Minibinder edits against a B12-binding domain-containing protein

The target was a B12-binding domain-containing protein from Planctomycetota.

Target sequence: MKRKMMLINPHKPGRHGEESITVIVQMPLNLAYVAALTPGDWEFDVIDENLELAIDDNDEITFKPVDLVCITSVTYQSPRAYKIAAACRKKGMTVIMGGIHASVMPEEAANYVDSVFVGEAEEVWPQVIKDFEEGKLKKVYQGGLPPLSLMKKVHPNRELMKKKYNYKFSSIVTTKGCPNYCDFCKCTHIPRQKIQGKTL

Starting binder sequence: SGNHLSWEQMEYILRYYGVVDSLNNIIQVKVDIFKSKNDPNKLDLEVDLVDINGKIREVKFQVFKSDFDSVLAKVGMKIEDLRIIPIQ

Here is the predicted structure of the unmutated complex.
Amino acid sequence: MKRKMMLINPHKPGRHGEESITVIVQMPLNLAYVAALTPGDWEFDVIDENLELAIDDNDEITFKPVDLVCITSVTYQSPRAYKIAAACRKKGMTVIMGGIHASVMPEEAANYVDSVFVGEAEEVWPQVIKDFEEGKLKKVYQGGLPPLSLMKKVHPNRELMKKKYNYKFSSIVTTKGCPNYCDFCKCTHIPRQKIQGKTL
Amino acid sequence: SGNHLSWEQMEYILRYYGVVDSLNNIIQVKVDIFKSKNDPNKLDLEVDLVDINGKIREVKFQVFKSDFDSVLAKVGMKIEDLRIIPIQ
């Protein structure tokens, strides 16, 4: 039986898309990387809450339950991320949280989710998935700093994102394959320095 | 991918409105565009910026739609080109 994973980028609290005439937002590439790094036969779906809500005004999930929910968060997104996690866990789904907030506040995040992923996913994420499949998911995982040669070989699953959302704004924080002019070292440096320290 | 907004084009728009001097230390930008409730000729813009340290800055301001359309035209865009509709 094929397992399902939902990848969620929460919105920040406040005014959201129902009344907006448009939103200009980057593809959440960290979720595309998580999908690409997931070994085995998994089906993926994504919700970018800049465009569609993962929970409604009554805090009820808007999607069919899945086996595993992965939520990314920076700190201002964390209140929404925790509400989504609570709604998912109430429905019996396992929730993993990553992103900058999980890396800087792992002890807080551990109170709200089943597992917290700290740092970069490239080396450790396959073990997370194996542990989940075997019923041995740990409360906290520490990602490493993968070798540059490995980082150059990992390509985000942009097609997963593009099949659902036609993003109109190019991300500066991408791998070496960014089509727009950007300093690759600067793009890599920004996310990687946070991961190298204590953040994703 | 003919109607993608580049990082340089976004910088131009935000500099025009005085939101930033540059995007050099910015890693994420989000712009929400709403119709103004009290004036059909105006738009409410909400800009969120995340810097390399994870610090967030929020800027909210109102513009005339005609002025915003003109600024977009200077970078070869129309507001309709930027609309994201989920593909089902």
């Amino acid at each position: 039986m094929k397992r399902k994973m939902m990848l969620i980028n929460p919105h920040k609290p406040g005014r959201h898309g129902e009344e907006s005439i448009t939103v200009i937002v980057q593809m959440p590439l960290n979720l595309a990387y998580v999908a690409a790094l997931t070994p085995g036969d998994w089906e993926f779906d994504v919700i970018d809450e800049n465009l569609e809500l993962a929970i409604d005004d009554n805090d009820e999930i808007t999607f069919k339950p899945v086996d595993l929910v992965c939520i990314t968060s920076v700190t201002y997104q964390s209140p929404r991320a925790y509400k989504i996690a609570a709604a998912c866990r109430k429905k019996g789904m396992t929730v993993i949280m990553g992103g900058i907030h999980a890396s800087v506040m792992p002890e807080e995040a551990a109170n709200y989710v089943d597992s917290v992923f700290v740092g970069e996913a490239e080396e450790v994420w396959p073990q997370v998935i194996k542990d989940f499949e075997e019923g041995k998911l740990k409360k906290v995982y520490q990602g490493g700093l993968p070798p540059l040669s490995l980082m150059k070989k990992v390509h985000p699953n942009r097609e997963l994102m593009k099949k659902k959302y036609n993003y109109k704004f190019s991300s500066i924080v991408t791998t070496k394959g960014c089509p727009n002019y950007c300093d690759f070292c600067k793009c890599t440096h920004i996310p990687r320095q946070k991961i190298q320290g204590k953040t994703l | 991918s003919g109607n993608h907004l580049s990082w340089e084009q976004m910088e131009y728009i935000l500099r025009y409105y005085g939101v930033v001097d540059s995007l050099n230390n910015i890693i994420q930008v989000k712009v929400d565009i709403f119709k103004s409730k009290n004036d059909p000729n105006k738009l409410d813009l909400e800009v969120d910026l995340v810097d390399i340290n994870g610090k967030i800055r929020e800027v909210k301001f109102q513009v005339f739609k005609s002025d915003f359309d003109s600024v977009l035209a200077k970078v070869g865009m129309k507001i309709e080109d930027l609309r994201i509709i989920p593909i089902q």

All structures and binding effects described here were computed, and none was measured.

Trial 1 made the edit P86->S in a binder loop, where the proline lay against target E52 and Y165. This was predicted to impair binding severely. No reliable complex emerged, perhaps because proline's ring had held the loop in shape and serine left it too flexible. The starting design remained the template, the best design so far and the basis for further edits.

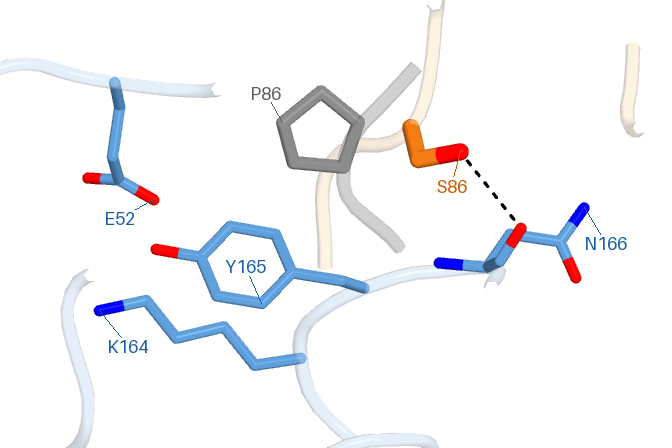
P86->S near target E52, Y165 and N166, with the old side chain gray, the new one orange and target residues blue. Each close-up shows one of several predicted models, with close polar atoms joined by dashes; the description keeps to bonds found in a majority of the models.

Trial 2 combined the loop edits L82->A and R83->D. L82 touched target I24 and made a backbone hydrogen bond to target T22, while R83 hydrogen-bonded to the backbone of target I21. Together they were predicted to impair binding greatly. The binder could not be placed with confidence; lost hydrophobic cover, the charge reversal or both may have been responsible.

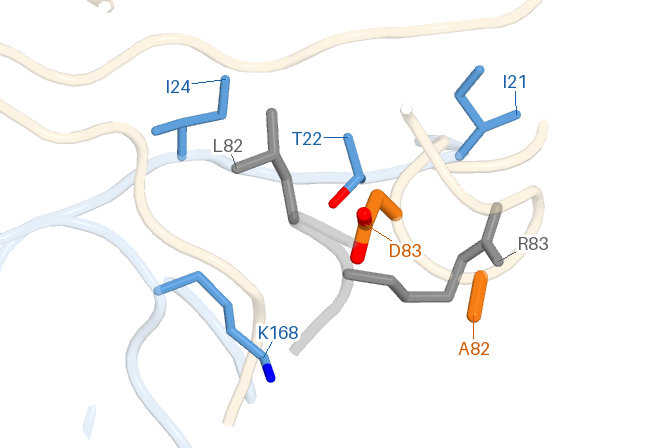
L82->A and R83->D, overlaid on the template's pose, near target I21, T22 and I24.

Trial 3 paired K30->R with N53->M. K30, in the first strand, touched target V23 and hydrogen-bonded to target N50; N53, in a loop, had no lasting contact. Predicted binding stayed about the same, so the template stood. R30 kept the hydrogen bond and reached target V25 and K12, while M53 only grazed target K194. The like charges of R30 and K12 may have offset any gain.

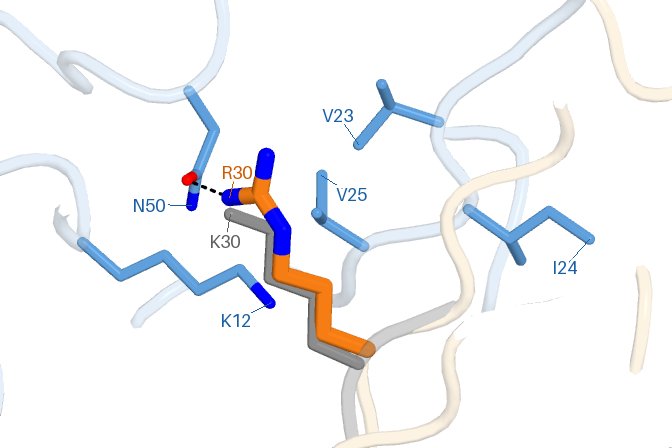
K30->R among target K12, V23, V25 and N50.

Trial 4 tested N24->Q at a loop position with no consistent target contact. It was predicted to leave binding essentially unchanged and was not kept. The slightly longer amide found no steady partner either.

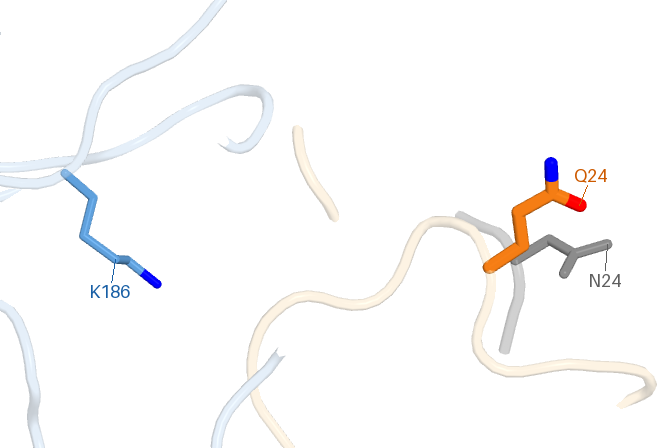
N24->Q with target K186.

Trial 5 made K30->Y and E58->P. K30 met target V23 and N50, and E58, in the third strand, formed a salt bridge with target K12. A large impairment of binding was predicted, with no dependable pose. Proline removes the charge and fits poorly within a strand, and tyrosine might have crowded its site, but the two effects could not be separated.

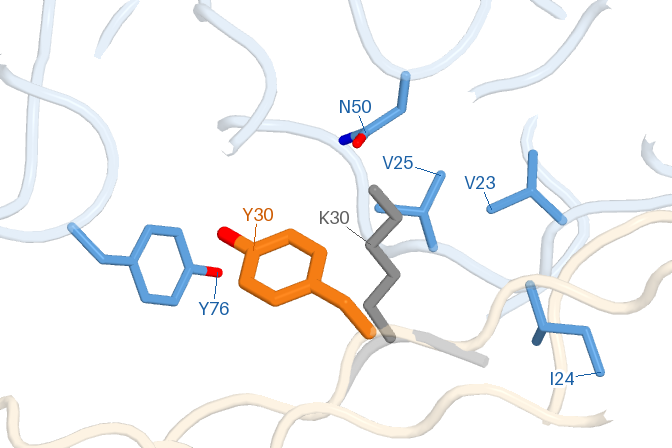
K30->Y, overlaid on the template's pose, near target V23, V25, N50 and Y76.

Trial 6 joined K30->R, at the lysine contacting target V23 and N50, with I84->F, at a loop residue resting on target L51 and Y167. The pair was predicted to improve binding and entered the template. F84 spread across target V23, V25, N50, L51 and Y165 to Y167, and its backbone hydrogen-bonded to target T22. R30 added target K12, V25 and Y76, and binder E46 gained a salt bridge to K12. The ring plausibly filled a largely hydrophobic hollow better than isoleucine, although neither edit was tested alone.

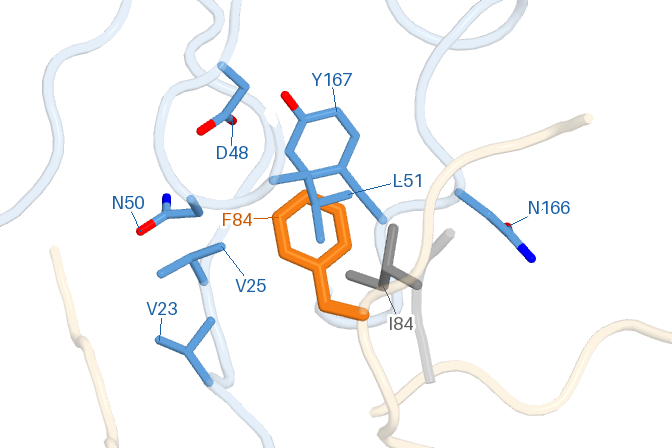
I84->F among target V23, V25, N50, L51 and Y167.

Trial 7 repeated N24->Q on the new template, where N24 still lacked a steady contact. Again the prediction was for no real change in binding. Q24 remained unengaged and was dropped.

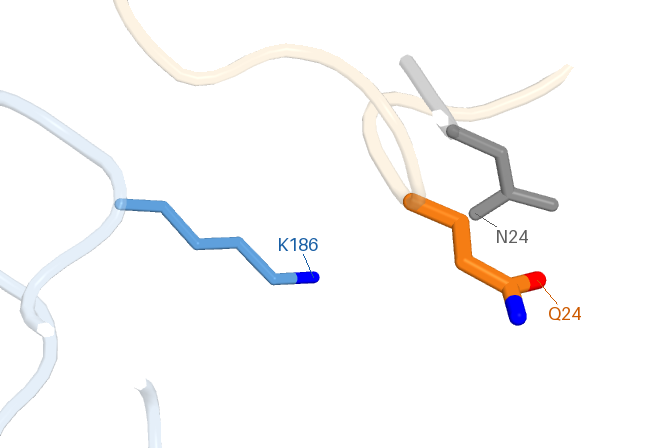
N24->Q on the updated template, with target K186.

Trial 8 introduced S6->M and I27->E. S6, just before the first helix, brushed target F169 and S170, and I27, in the first strand, rested on target I100. These edits were predicted to impair binding sharply. No credible pose remained. A charge at a hydrophobic contact is often costly, though the bulkier methionine could also have interfered.

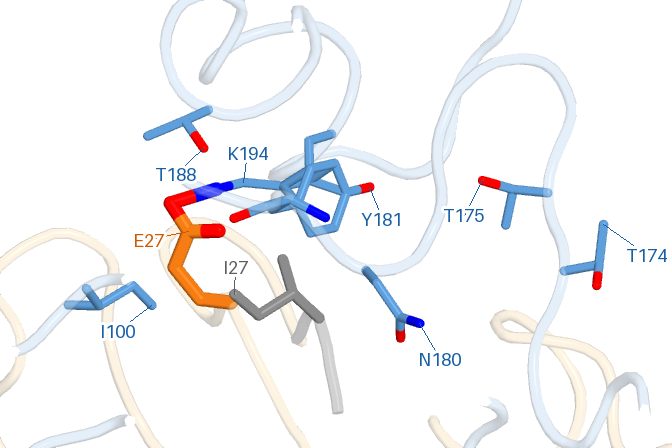
I27->E near target I100, T174 and Y181.

Trial 9 made the strand edits F34->T and D48->S. F34 lay on target R15 and S20, while binder D48 formed a salt bridge with target K12 and touched target Y76. The result was a heavy predicted impairment of binding. The complex became uncertain, possibly because the smaller side chains gave up an aromatic surface and a charge pair at once.

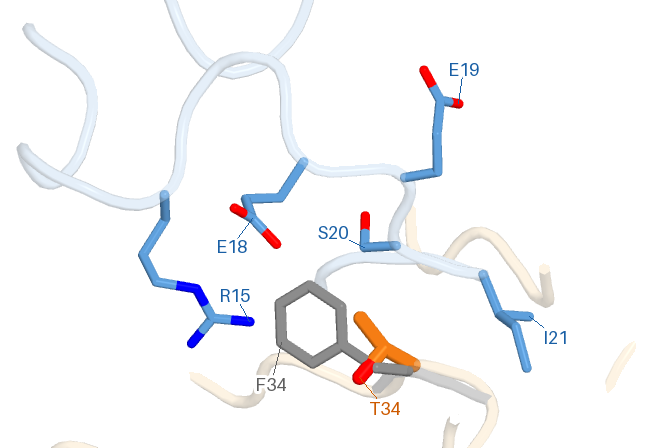
F34->T, overlaid on the template's pose, near target R15, E19 and S20.

Trial 10 tested K37->P at a loop residue without a stable target contact. Proline was predicted to improve binding and was carried forward. It made only glancing contact with target R15, while binder W7 gained a hydrogen bond to the backbone of target S170 and contact with S171. The local contacts did not explain the gain; a stiffer loop or less positive charge near R15 might.

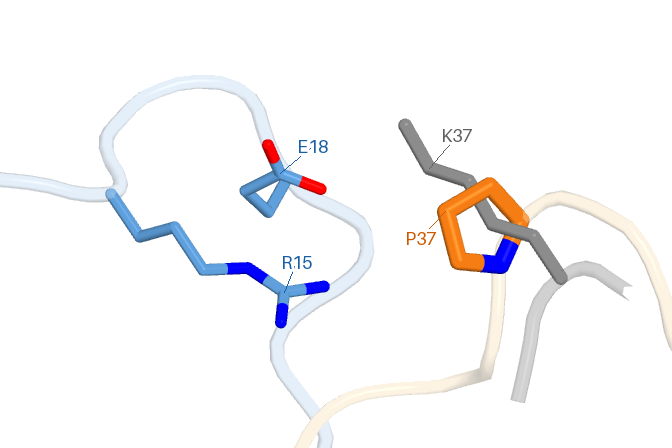
K37->P near target R15 and E18.

Trial 11 combined I52->Q and I56->T. I52, in a loop, touched target I190, and I56, in the third strand, covered target V74, T75 and Y76. Binding was predicted to improve, and both edits joined the template. Yet Q52 had no steady contact, T56 kept only Y76, and W7 lost its recent hydrogen bond. These losses did not account for the outcome, though polar side chains may have suited partly exposed sites.

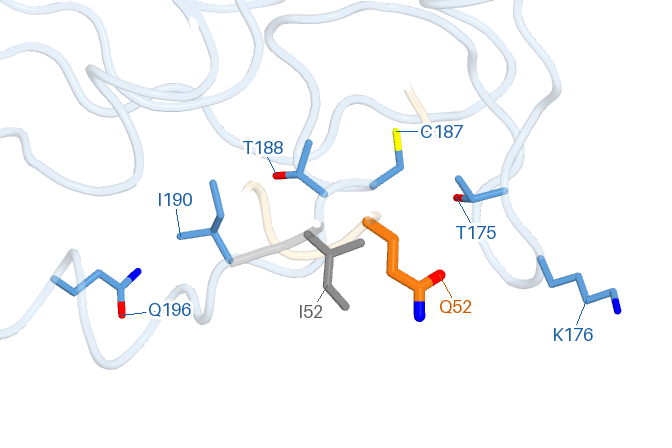
I52->Q near target T188, I190 and Q196.

Trial 12 paired D44->K with the reversion T56->I. D44, in the second strand, formed a salt bridge with target R15, and T56 touched target Y76. The variant was predicted to impair binding substantially. K44 paired with target E18 instead, I56 regained target T75, and binder D32 lost its bridge to target K12. Lysine may have suited this basic patch poorly, but the reversion could also have contributed.

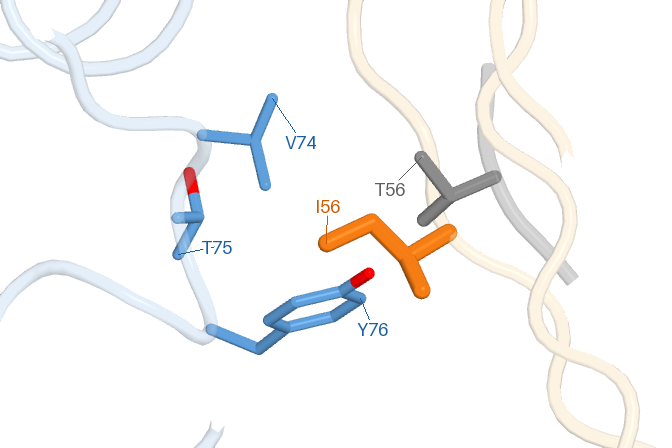
T56->I beside target V74, T75 and Y76.

Trial 13 made R30->N and F84->Y. R30 contacted target K12, V23, V25, N50 and Y76, and F84 filled the hollow around target V23, L51 and Y167. A major impairment of binding was predicted. N30 retained only target V25 and N50. Y84 hydrogen-bonded to the backbones of target V25 and K168 but lost contacts including V23, N50 and Y165. Reduced packing at either position could have outweighed the new bonds.

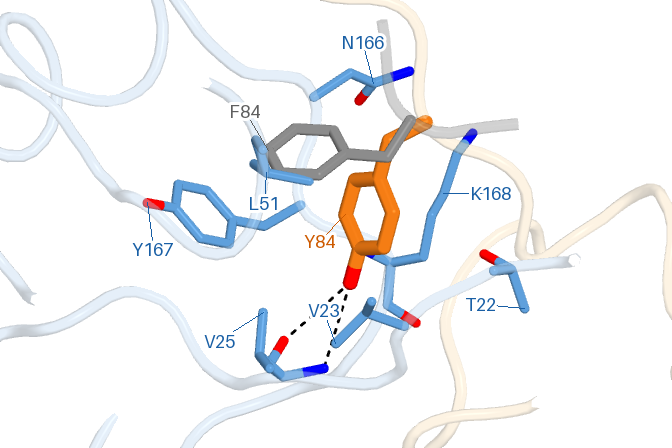
F84->Y among target V23, V25, L51, Y167 and K168.

Trial 14 tried the strand edits L43->P and E58->R. L43 skimmed target I21, and E58 formed a salt bridge with target K12. This combination was predicted to impair binding drastically and gave no trustworthy pose. Proline may have disrupted the sheet, and arginine would have put a like charge beside K12.

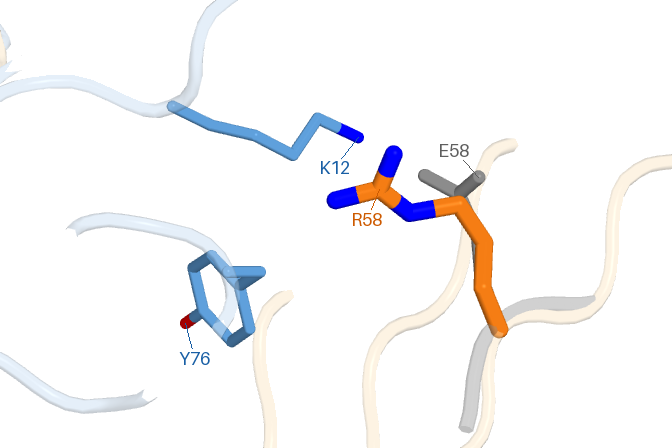
E58->R, overlaid on the template's pose, near target K12 and Y76.

Trial 15 tested P86->Y, with the proline now resting on target L51. The edit was predicted to impair binding. Y86 moved to target V25 and M27, binder W7 lost target F169, and binder K35 lost its backbone bonds to target R15 and E19. As with serine, removing proline's constraint may have unsettled the interface.

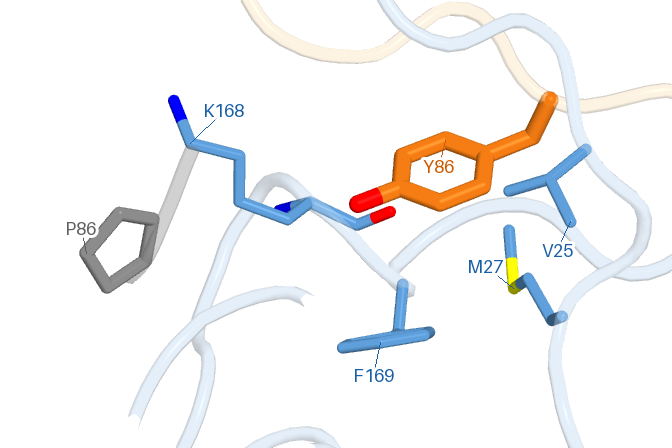
P86->Y, with the template overlaid on the new pose, near target V25, M27 and F169.

Trial 16 combined N24->W, at the unengaged loop position, with F84->Y in the hollow by target L51 and Y167. Here the prediction was impaired binding. W24 reached target P191, but Y84 packed only against target V25, L51 and Y167, with a hydrogen bond to the V25 backbone. Binder I85 lost its backbone bond to target N166, as in trial 13. The hydroxyl may have displaced the ring both times, although tyrosine was never tested alone.

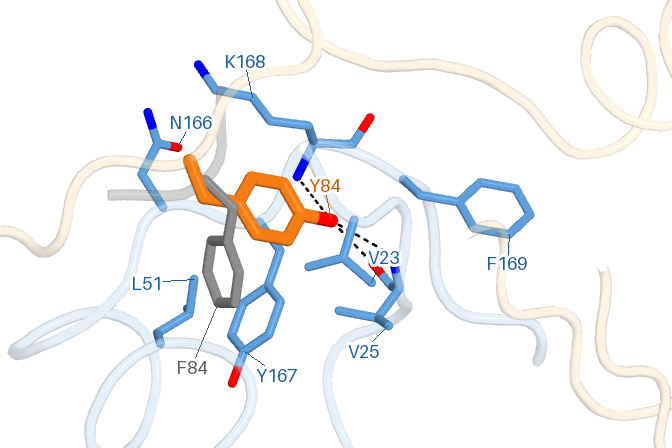
F84->Y near target V25, L51, N166 and Y167.

The best design came from trial 11 and carried K30->R, K37->P, I52->Q, I56->T and I84->F. It was predicted to improve binding greatly over the start, with a confidently modelled interface.

Final binder sequence: SGNHLSWEQMEYILRYYGVVDSLNNIIQVRVDIFKSPNDPNKLDLEVDLVDQNGKTREVKFQVFKSDFDSVLAKVGMKIEDLRFIPIQ

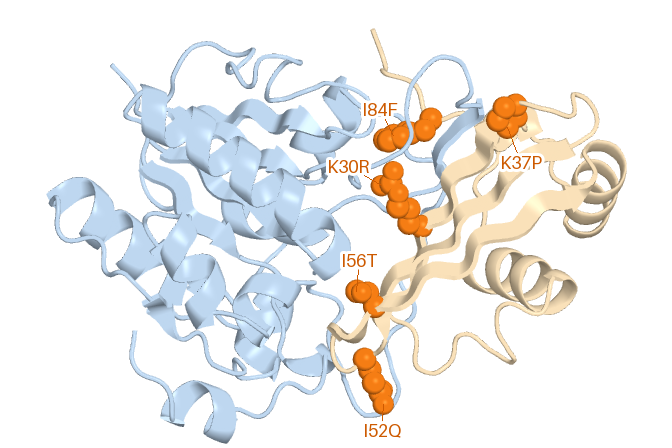
The final complex, with the target pale blue, the binder pale orange and side chains that differ from the start as orange spheres.

For this target, the predictions favored backbone pairing of binder V31, I33 and K35 along target E19 to I24, and of L5, I85 and I87 along target K164 to S170. They favored hydrophobic cover from binder L5, W7, M10 and V29 on target F169, I27 on target I100, L82 on target I24 and F34 against target R15. Phenylalanine at 84, together with arginine at 30, suited the region around target V23, V25, N50 and L51. Acidic side chains at binder 32, 46, 48 and 58 complemented target K12, as D44 did target R15.

The predictions also favored proline at loop positions 37 and 86, and the polar pair Q52 and T56, while glutamine at 24 made no difference. They argued against replacing P86 and, on the less certain evidence of paired edits, against proline within strands, tyrosine at 84, shrinking or charging the hydrophobic contacts at 27, 34 and 82, and removing or reversing the acids facing target K12 and R15.